# Designing a minibinder against a Mucorales thioredoxin domain

The target is a thioredoxin domain-containing protein from Mucorales.

Target sequence: MVQKNDEWLIDFYADWCGYCQRFESTFYEAERQLQLSSYKHVQVGVVNVDTNPGLAARFFISRLPTVIHVKNHEGKGK

Starting binder: SQYDLLRIILKPFGISDEDIDKLIEKFEEDPEEFAEYGLNIEKEKIGNFIVYIFRDEDGDIFLRIEILQ

Backbone model:
């Protein structure tokens, strides 16, 4: 498959997580830097682990906040 | 390079270029500490962060950052 890769930077958080709130501006600064660079194709998102427990489990989220950079390749389906 | 992307992501975290250089150097010097399925995994505590670098079978590098409370 020659599909363009979906490339993501994801911040996993929860509403009860005070450090997550303090971290939010840092995460969006990383997004801003990516948009100013040759990596503006990297998609940026946030995942609430309480409303998305399956996704949090899939990425083995054990601490909050956790930031993950991932690429999807052929056959991964992620 | 893929390391340029890591620097762009990590710099807003307040992680210095020196610490990033050390992490990359360690990652490239110690490839035998790999996980199952051909992944190379290195992790380093930098300040209040634990930074993980993974390399898959295609040579792509992934990043995981956990913030210590």

All structures and binding effects here are computed estimates that await experimental confirmation.

## The binder's first helix and last strands

Q: What do I8N and F13I together mean for binding?

A: Predicted binding is essentially unaltered, so the starting design remains the incumbent, the best so far. Binder Ile8 rests against target Gln33, Leu34 and Tyr39, which the polar Asn8 only grazes. Binder Phe13 touches target Phe23, Thr26 and Val67, while Ile13 keeps only Phe23. Binder Pro12 gains contact with target Gln33, but the contacts do not explain why the losses cost so little.

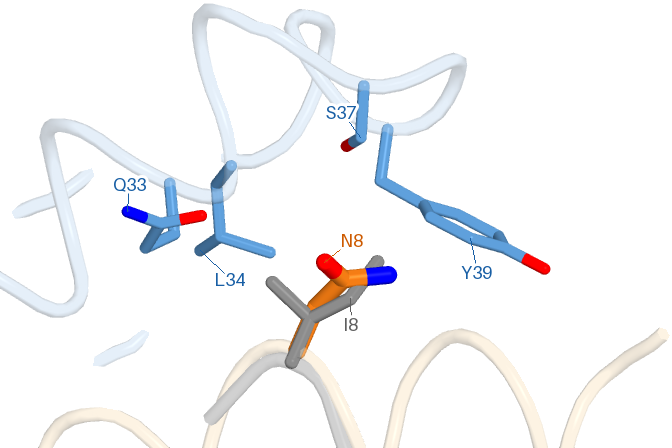
I8N near target Gln33, Leu34, Ser37 and Tyr39, with the old side chain gray, the new one orange and target residues blue. These views use one predicted model apiece and draw its polar contacts as dashes; the text goes by what most predictions agree on, which may be fewer bonds.

Q: How does F13M affect affinity?

A: It has no discernible effect on predicted affinity and is not kept. Methionine loses target Val67 but still meets Phe23 and Thr26, suggesting that another hydrophobic side chain can replace the ring.

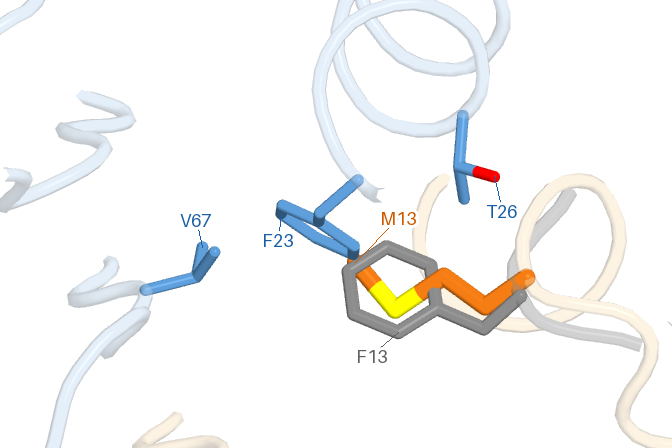
F13M beside target Phe23, Thr26 and Val67.

Q: In the model, do D56Y and I65W tighten or loosen the complex?

A: They loosen it and are dropped. Binder Tyr56 loses the aspartate's salt bridge to target Lys76. On binder strand 4, Trp65 keeps the backbone hydrogen bond and side-chain contact with target Val67 and also reaches Leu9, while contacts shift elsewhere. The bulky ring may disturb the fit, but this variant cannot separate the two mutations.

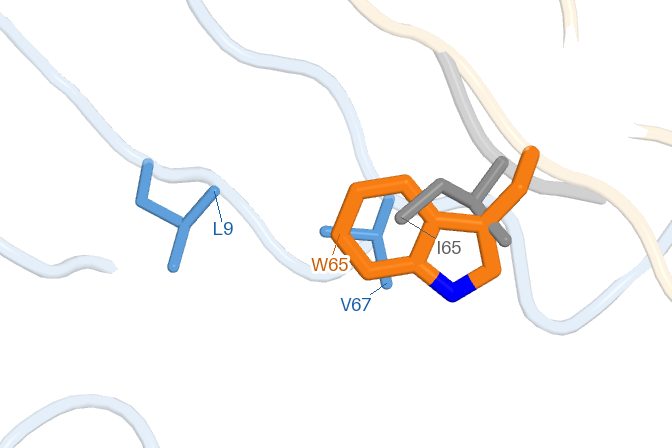
I65W beside target Leu9 and Val67.

Q: Does D60R raise, lower or preserve binding?

A: It preserves predicted binding, and the incumbent stays. A salt bridge to target Lys71 gives way to neighbouring positive charges, and the bridge from binder Asp56 to target Lys76 also disappears. These charge pairs apparently contribute little.

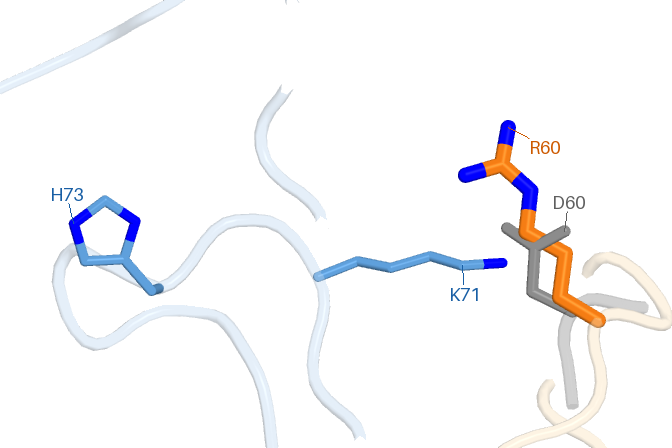
D60R near target Lys71 and His73.

Q: Is the L5F variant better than the incumbent, worse or the same?

A: It is predicted to bind about the same, so leucine stays. On helix 1, phenylalanine retains target Tyr39 and His69 and adds Leu34. Losses elsewhere may offset this: binder Ile9 leaves target His69, and binder Asp56 leaves target Lys76.

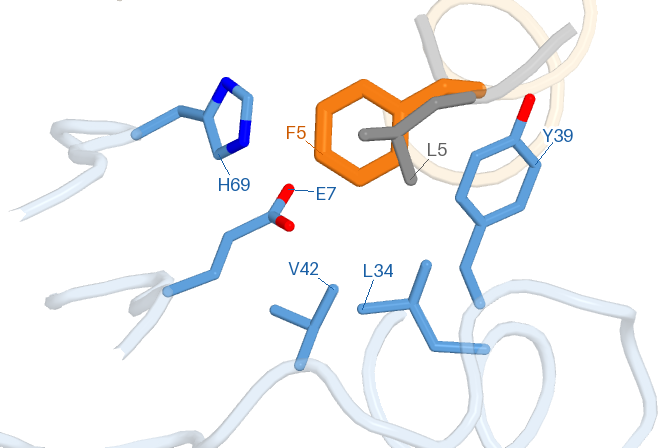
L5F among target Leu34, Tyr39, Val42 and His69.

Q: Could I65Y boost binding?

A: No, it reduces predicted binding and is discarded. Like isoleucine, tyrosine touches target Val67 and pairs with its backbone. However, binder Ile9, Phe13 and Asp56 lose target His69, Val67 and Lys76, respectively. Together with the tryptophan variant, this suggests that a large ring here displaces neighbouring contacts.

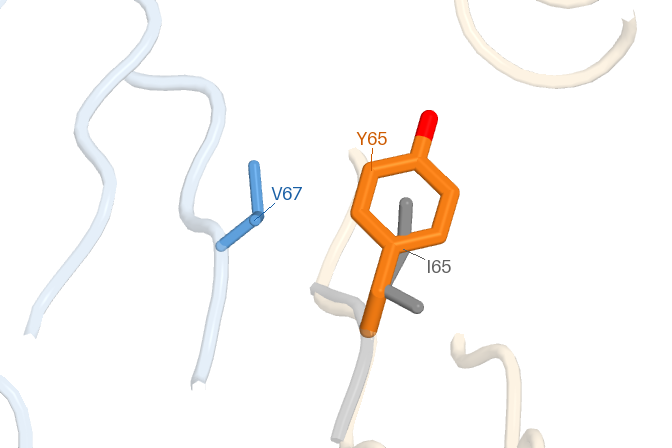
I65Y beside target Val67.

Q: What is the consequence of P12V for binding?

A: Predicted binding is enhanced, and this variant becomes the incumbent. Valine keeps proline's contacts with Glu29 and Ala30 on a target helix and adds Gln33. Binder Leu5 also reaches target Leu34, although binder Ile9 and Asp56 again lose target His69 and Lys76. Replacing proline's rigid ring with a small branched side chain may let helix 1 settle more snugly.

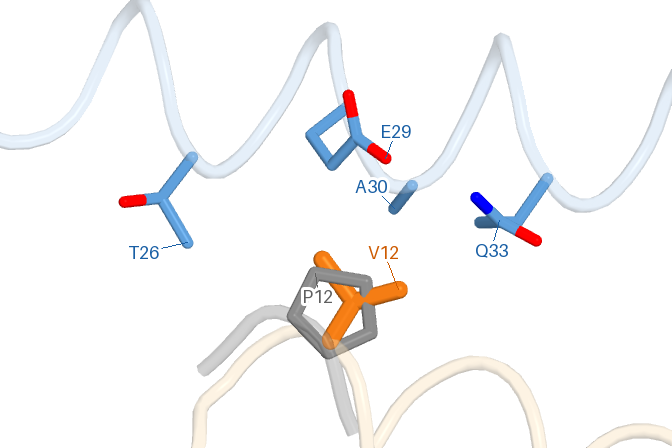
P12V facing target Thr26, Glu29, Ala30 and Gln33.

## The binder's loops and strand 4

Q: What effect does E36Q have on affinity?

A: None is discernible in the prediction, so it is not kept. Neither side chain makes lasting target contact from this loop, which probably explains why the charge matters little.

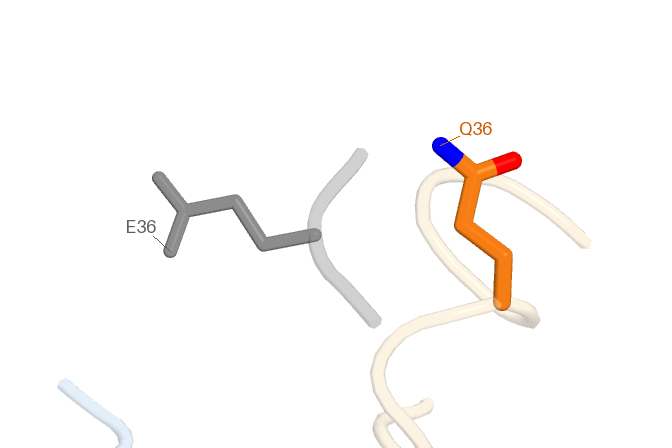
E36Q, with the old binder laid onto the new pose and no target residue close enough to draw.

Q: Do R64S and L68E tighten or loosen the modelled complex?

A: They loosen it, and the incumbent stands. Binder Arg64 hydrogen-bonds to the backbone of target Phe59 and Phe60 and lies against Thr66 and Ile68. The short serine loses those bonds and only skims the target strand. Binder Leu68 rests on target Arg63, whereas Glu68 merely brushes target Tyr19. Either loss could be responsible.

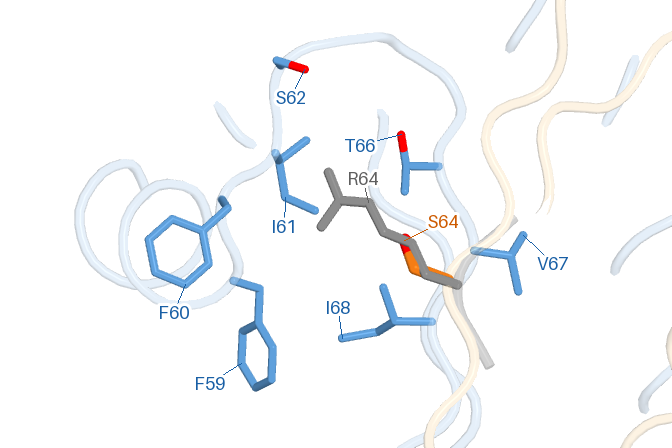
R64S near target Phe59, Phe60, Thr66, Val67 and Ile68.

Q: Is binding raised, lowered or preserved by E66K?

A: Predicted binding is lowered, so glutamate stays. Lysine still touches target Arg63 but loses the salt bridge to it, along with contact to target Thr66. Binder Arg64 also loses its hold on target Phe60 and Thr66. A positive charge facing arginine probably unsettles this stretch of strand 4.

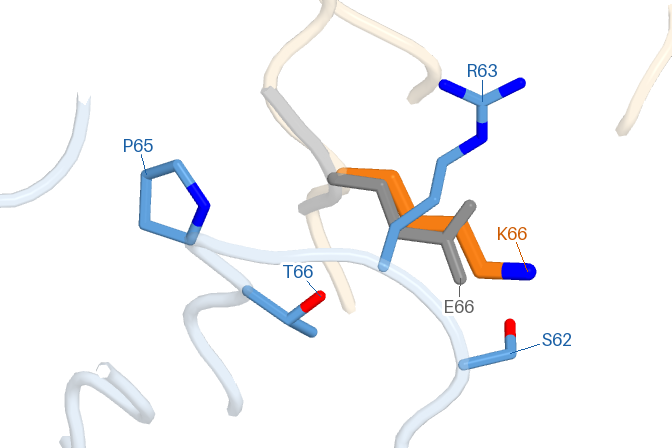
E66K near target Ser62, Arg63, Pro65 and Thr66.

## The binder's helices

Q: Is the variant with I8Y and V12T better, worse or the same for binding?

A: About the same in the prediction, and neither mutation is kept. Binder Tyr8 retains isoleucine's partners, adds target Ser37 and hydrogen-bonds to the backbone of target Gln33, while binder Thr12 loses target Glu29. Binder Leu5 trades target Leu34 for Val42, and binder Asp4 leaves target Tyr39. Gains and losses may cancel.

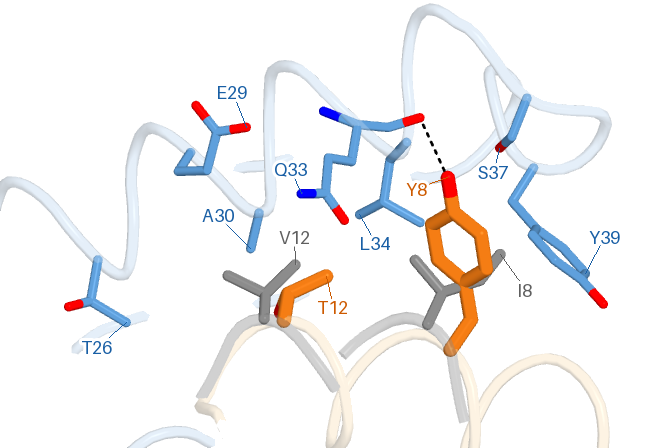
I8Y and V12T along target Glu29, Ala30, Gln33, Leu34, Ser37 and Tyr39.

Q: Could L5F boost binding in the current incumbent?

A: Yes, it boosts predicted binding and is carried forward. Phenylalanine keeps target Leu34, Tyr39 and His69, reaches Val42 and adds a backbone hydrogen bond with Tyr39. Nearby, binder Ile9 replaces Ile8 against target Leu34 and leaves target Leu9. The same mutation is neutral alongside binder Pro12, so Val12 may position the helix to let the ring fill this patch.

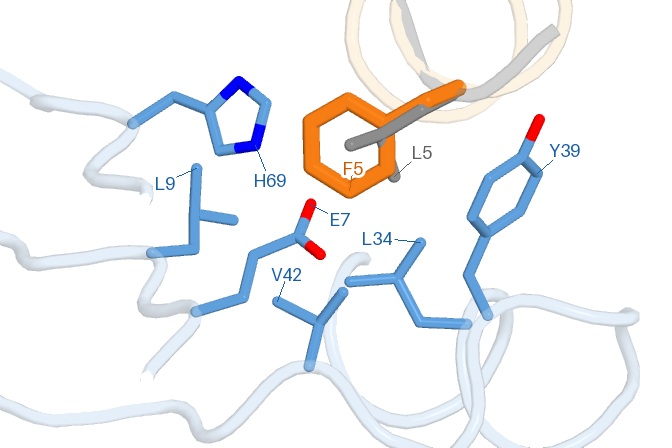
L5F among target Leu9, Leu34, Tyr39, Val42 and His69.

Q: What does F27H do to binding?

A: Predicted binding is reduced, and the mutation is dropped. Neither residue has a stable target contact from helix 2. Binder Phe5 loses its backbone hydrogen bond with target Tyr39, but binder Ser1, Gln2 and Ile8 gain contacts, leaving no clear explanation. The more polar histidine may disturb the binder's own fold.

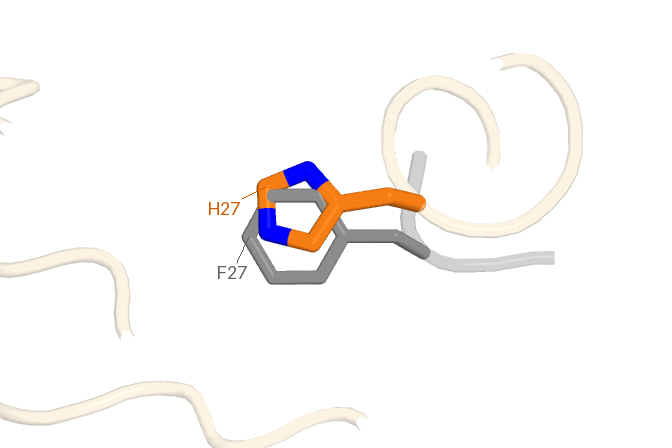
F27H, with no target residue near enough to show.

## Strand 4, helix 1 and the binder's tail

Q: How does affinity respond to F62K?

A: Predicted affinity decreases, so phenylalanine stays. Its ring lies against target Lys71 and Lys78, whereas the new lysine keeps only Lys71. Despite contacts gained elsewhere, swapping a broad nonpolar surface for a positive charge probably suits these target lysines poorly.

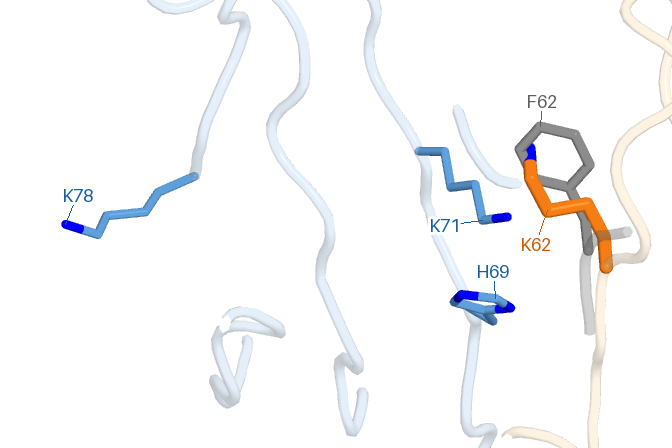
F62K near target His69, Lys71 and Lys78.

Q: In the model, does F5Y tighten or loosen the complex?

A: It loosens the complex and is not kept. Tyrosine still touches target Tyr39 and His69 and hydrogen-bonds to the latter, but loses Leu34 and Val42. Satisfying the hydroxyl may draw the ring away from these hydrophobic partners.

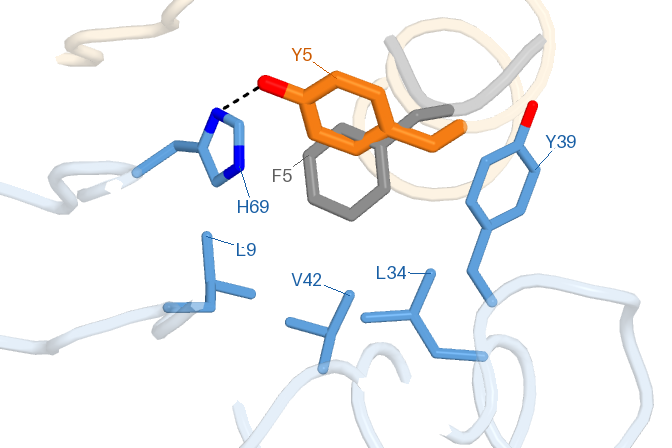
F5Y among target Leu9, Leu34, Tyr39, Val42 and His69.

Q: Do I65V and Q69H raise, lower or preserve binding?

A: They raise predicted binding, and both are kept. The smaller binder Val65 maintains backbone pairing with target Val67. At the binder's tip, histidine retains glutamine's contact with target Tyr19 and adds a hydrogen bond to the backbone of target Leu64. Binder Ile9 regains target Leu9, and binder Asp58 forms a salt bridge with target Lys76. The new bond and reduced bulk may both help, but neither mutation is tested alone.

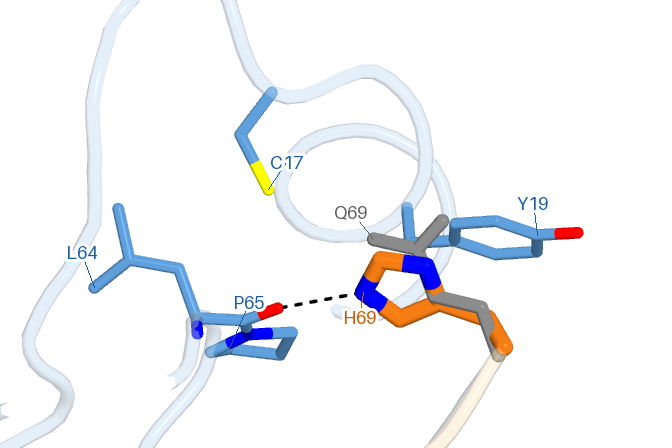
Q69H near target Cys17, Tyr19, Leu64 and Pro65.

## The whole interface

The best design carries L5F, P12V, I65V and Q69H. It is predicted to bind far better than the starting design, with a confidently modelled interface.

Final binder: SQYDFLRIILKVFGISDEDIDKLIEKFEEDPEEFAEYGLNIEKEKIGNFIVYIFRDEDGDIFLRVEILH

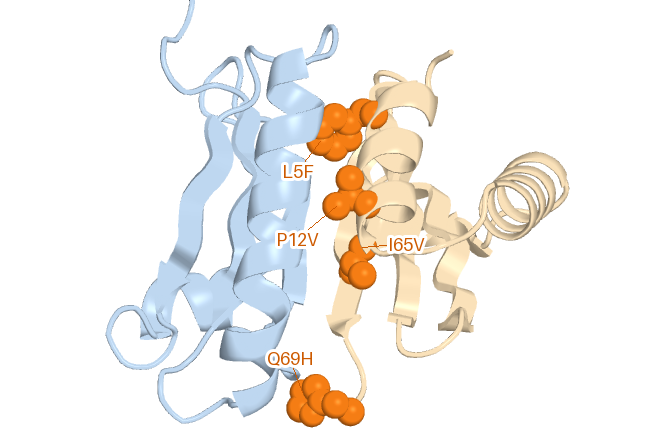
The final complex, with the target pale blue, the binder pale orange and side chains that differ from the start as orange spheres.

The predictions favor a binder that lays a hydrophobic helix face on the target and pairs a strand with its backbone. On the helix, they favor valine at position 12, against target Ala30 and Gln33, combined with phenylalanine at 5, among target Leu34, Tyr39, Val42 and His69. Binder positions 8 and 13 appear more tolerant.

On the strand, binder residues 63, 65 and 67 pair with target His69, Val67 and Pro65. The favored side chains are phenylalanine at 62 against the target lysines and glutamate at 66 opposite target Arg63. A compact aliphatic residue suits position 65. Arginine at 64, leucine at 68 and histidine at 69 are also favored, though only on the evidence of paired mutations.

The predictions argue against lysine at binder positions 62 and 66, large aromatic rings at 65, tyrosine at 5, and histidine at 27, even though that position lies away from the target.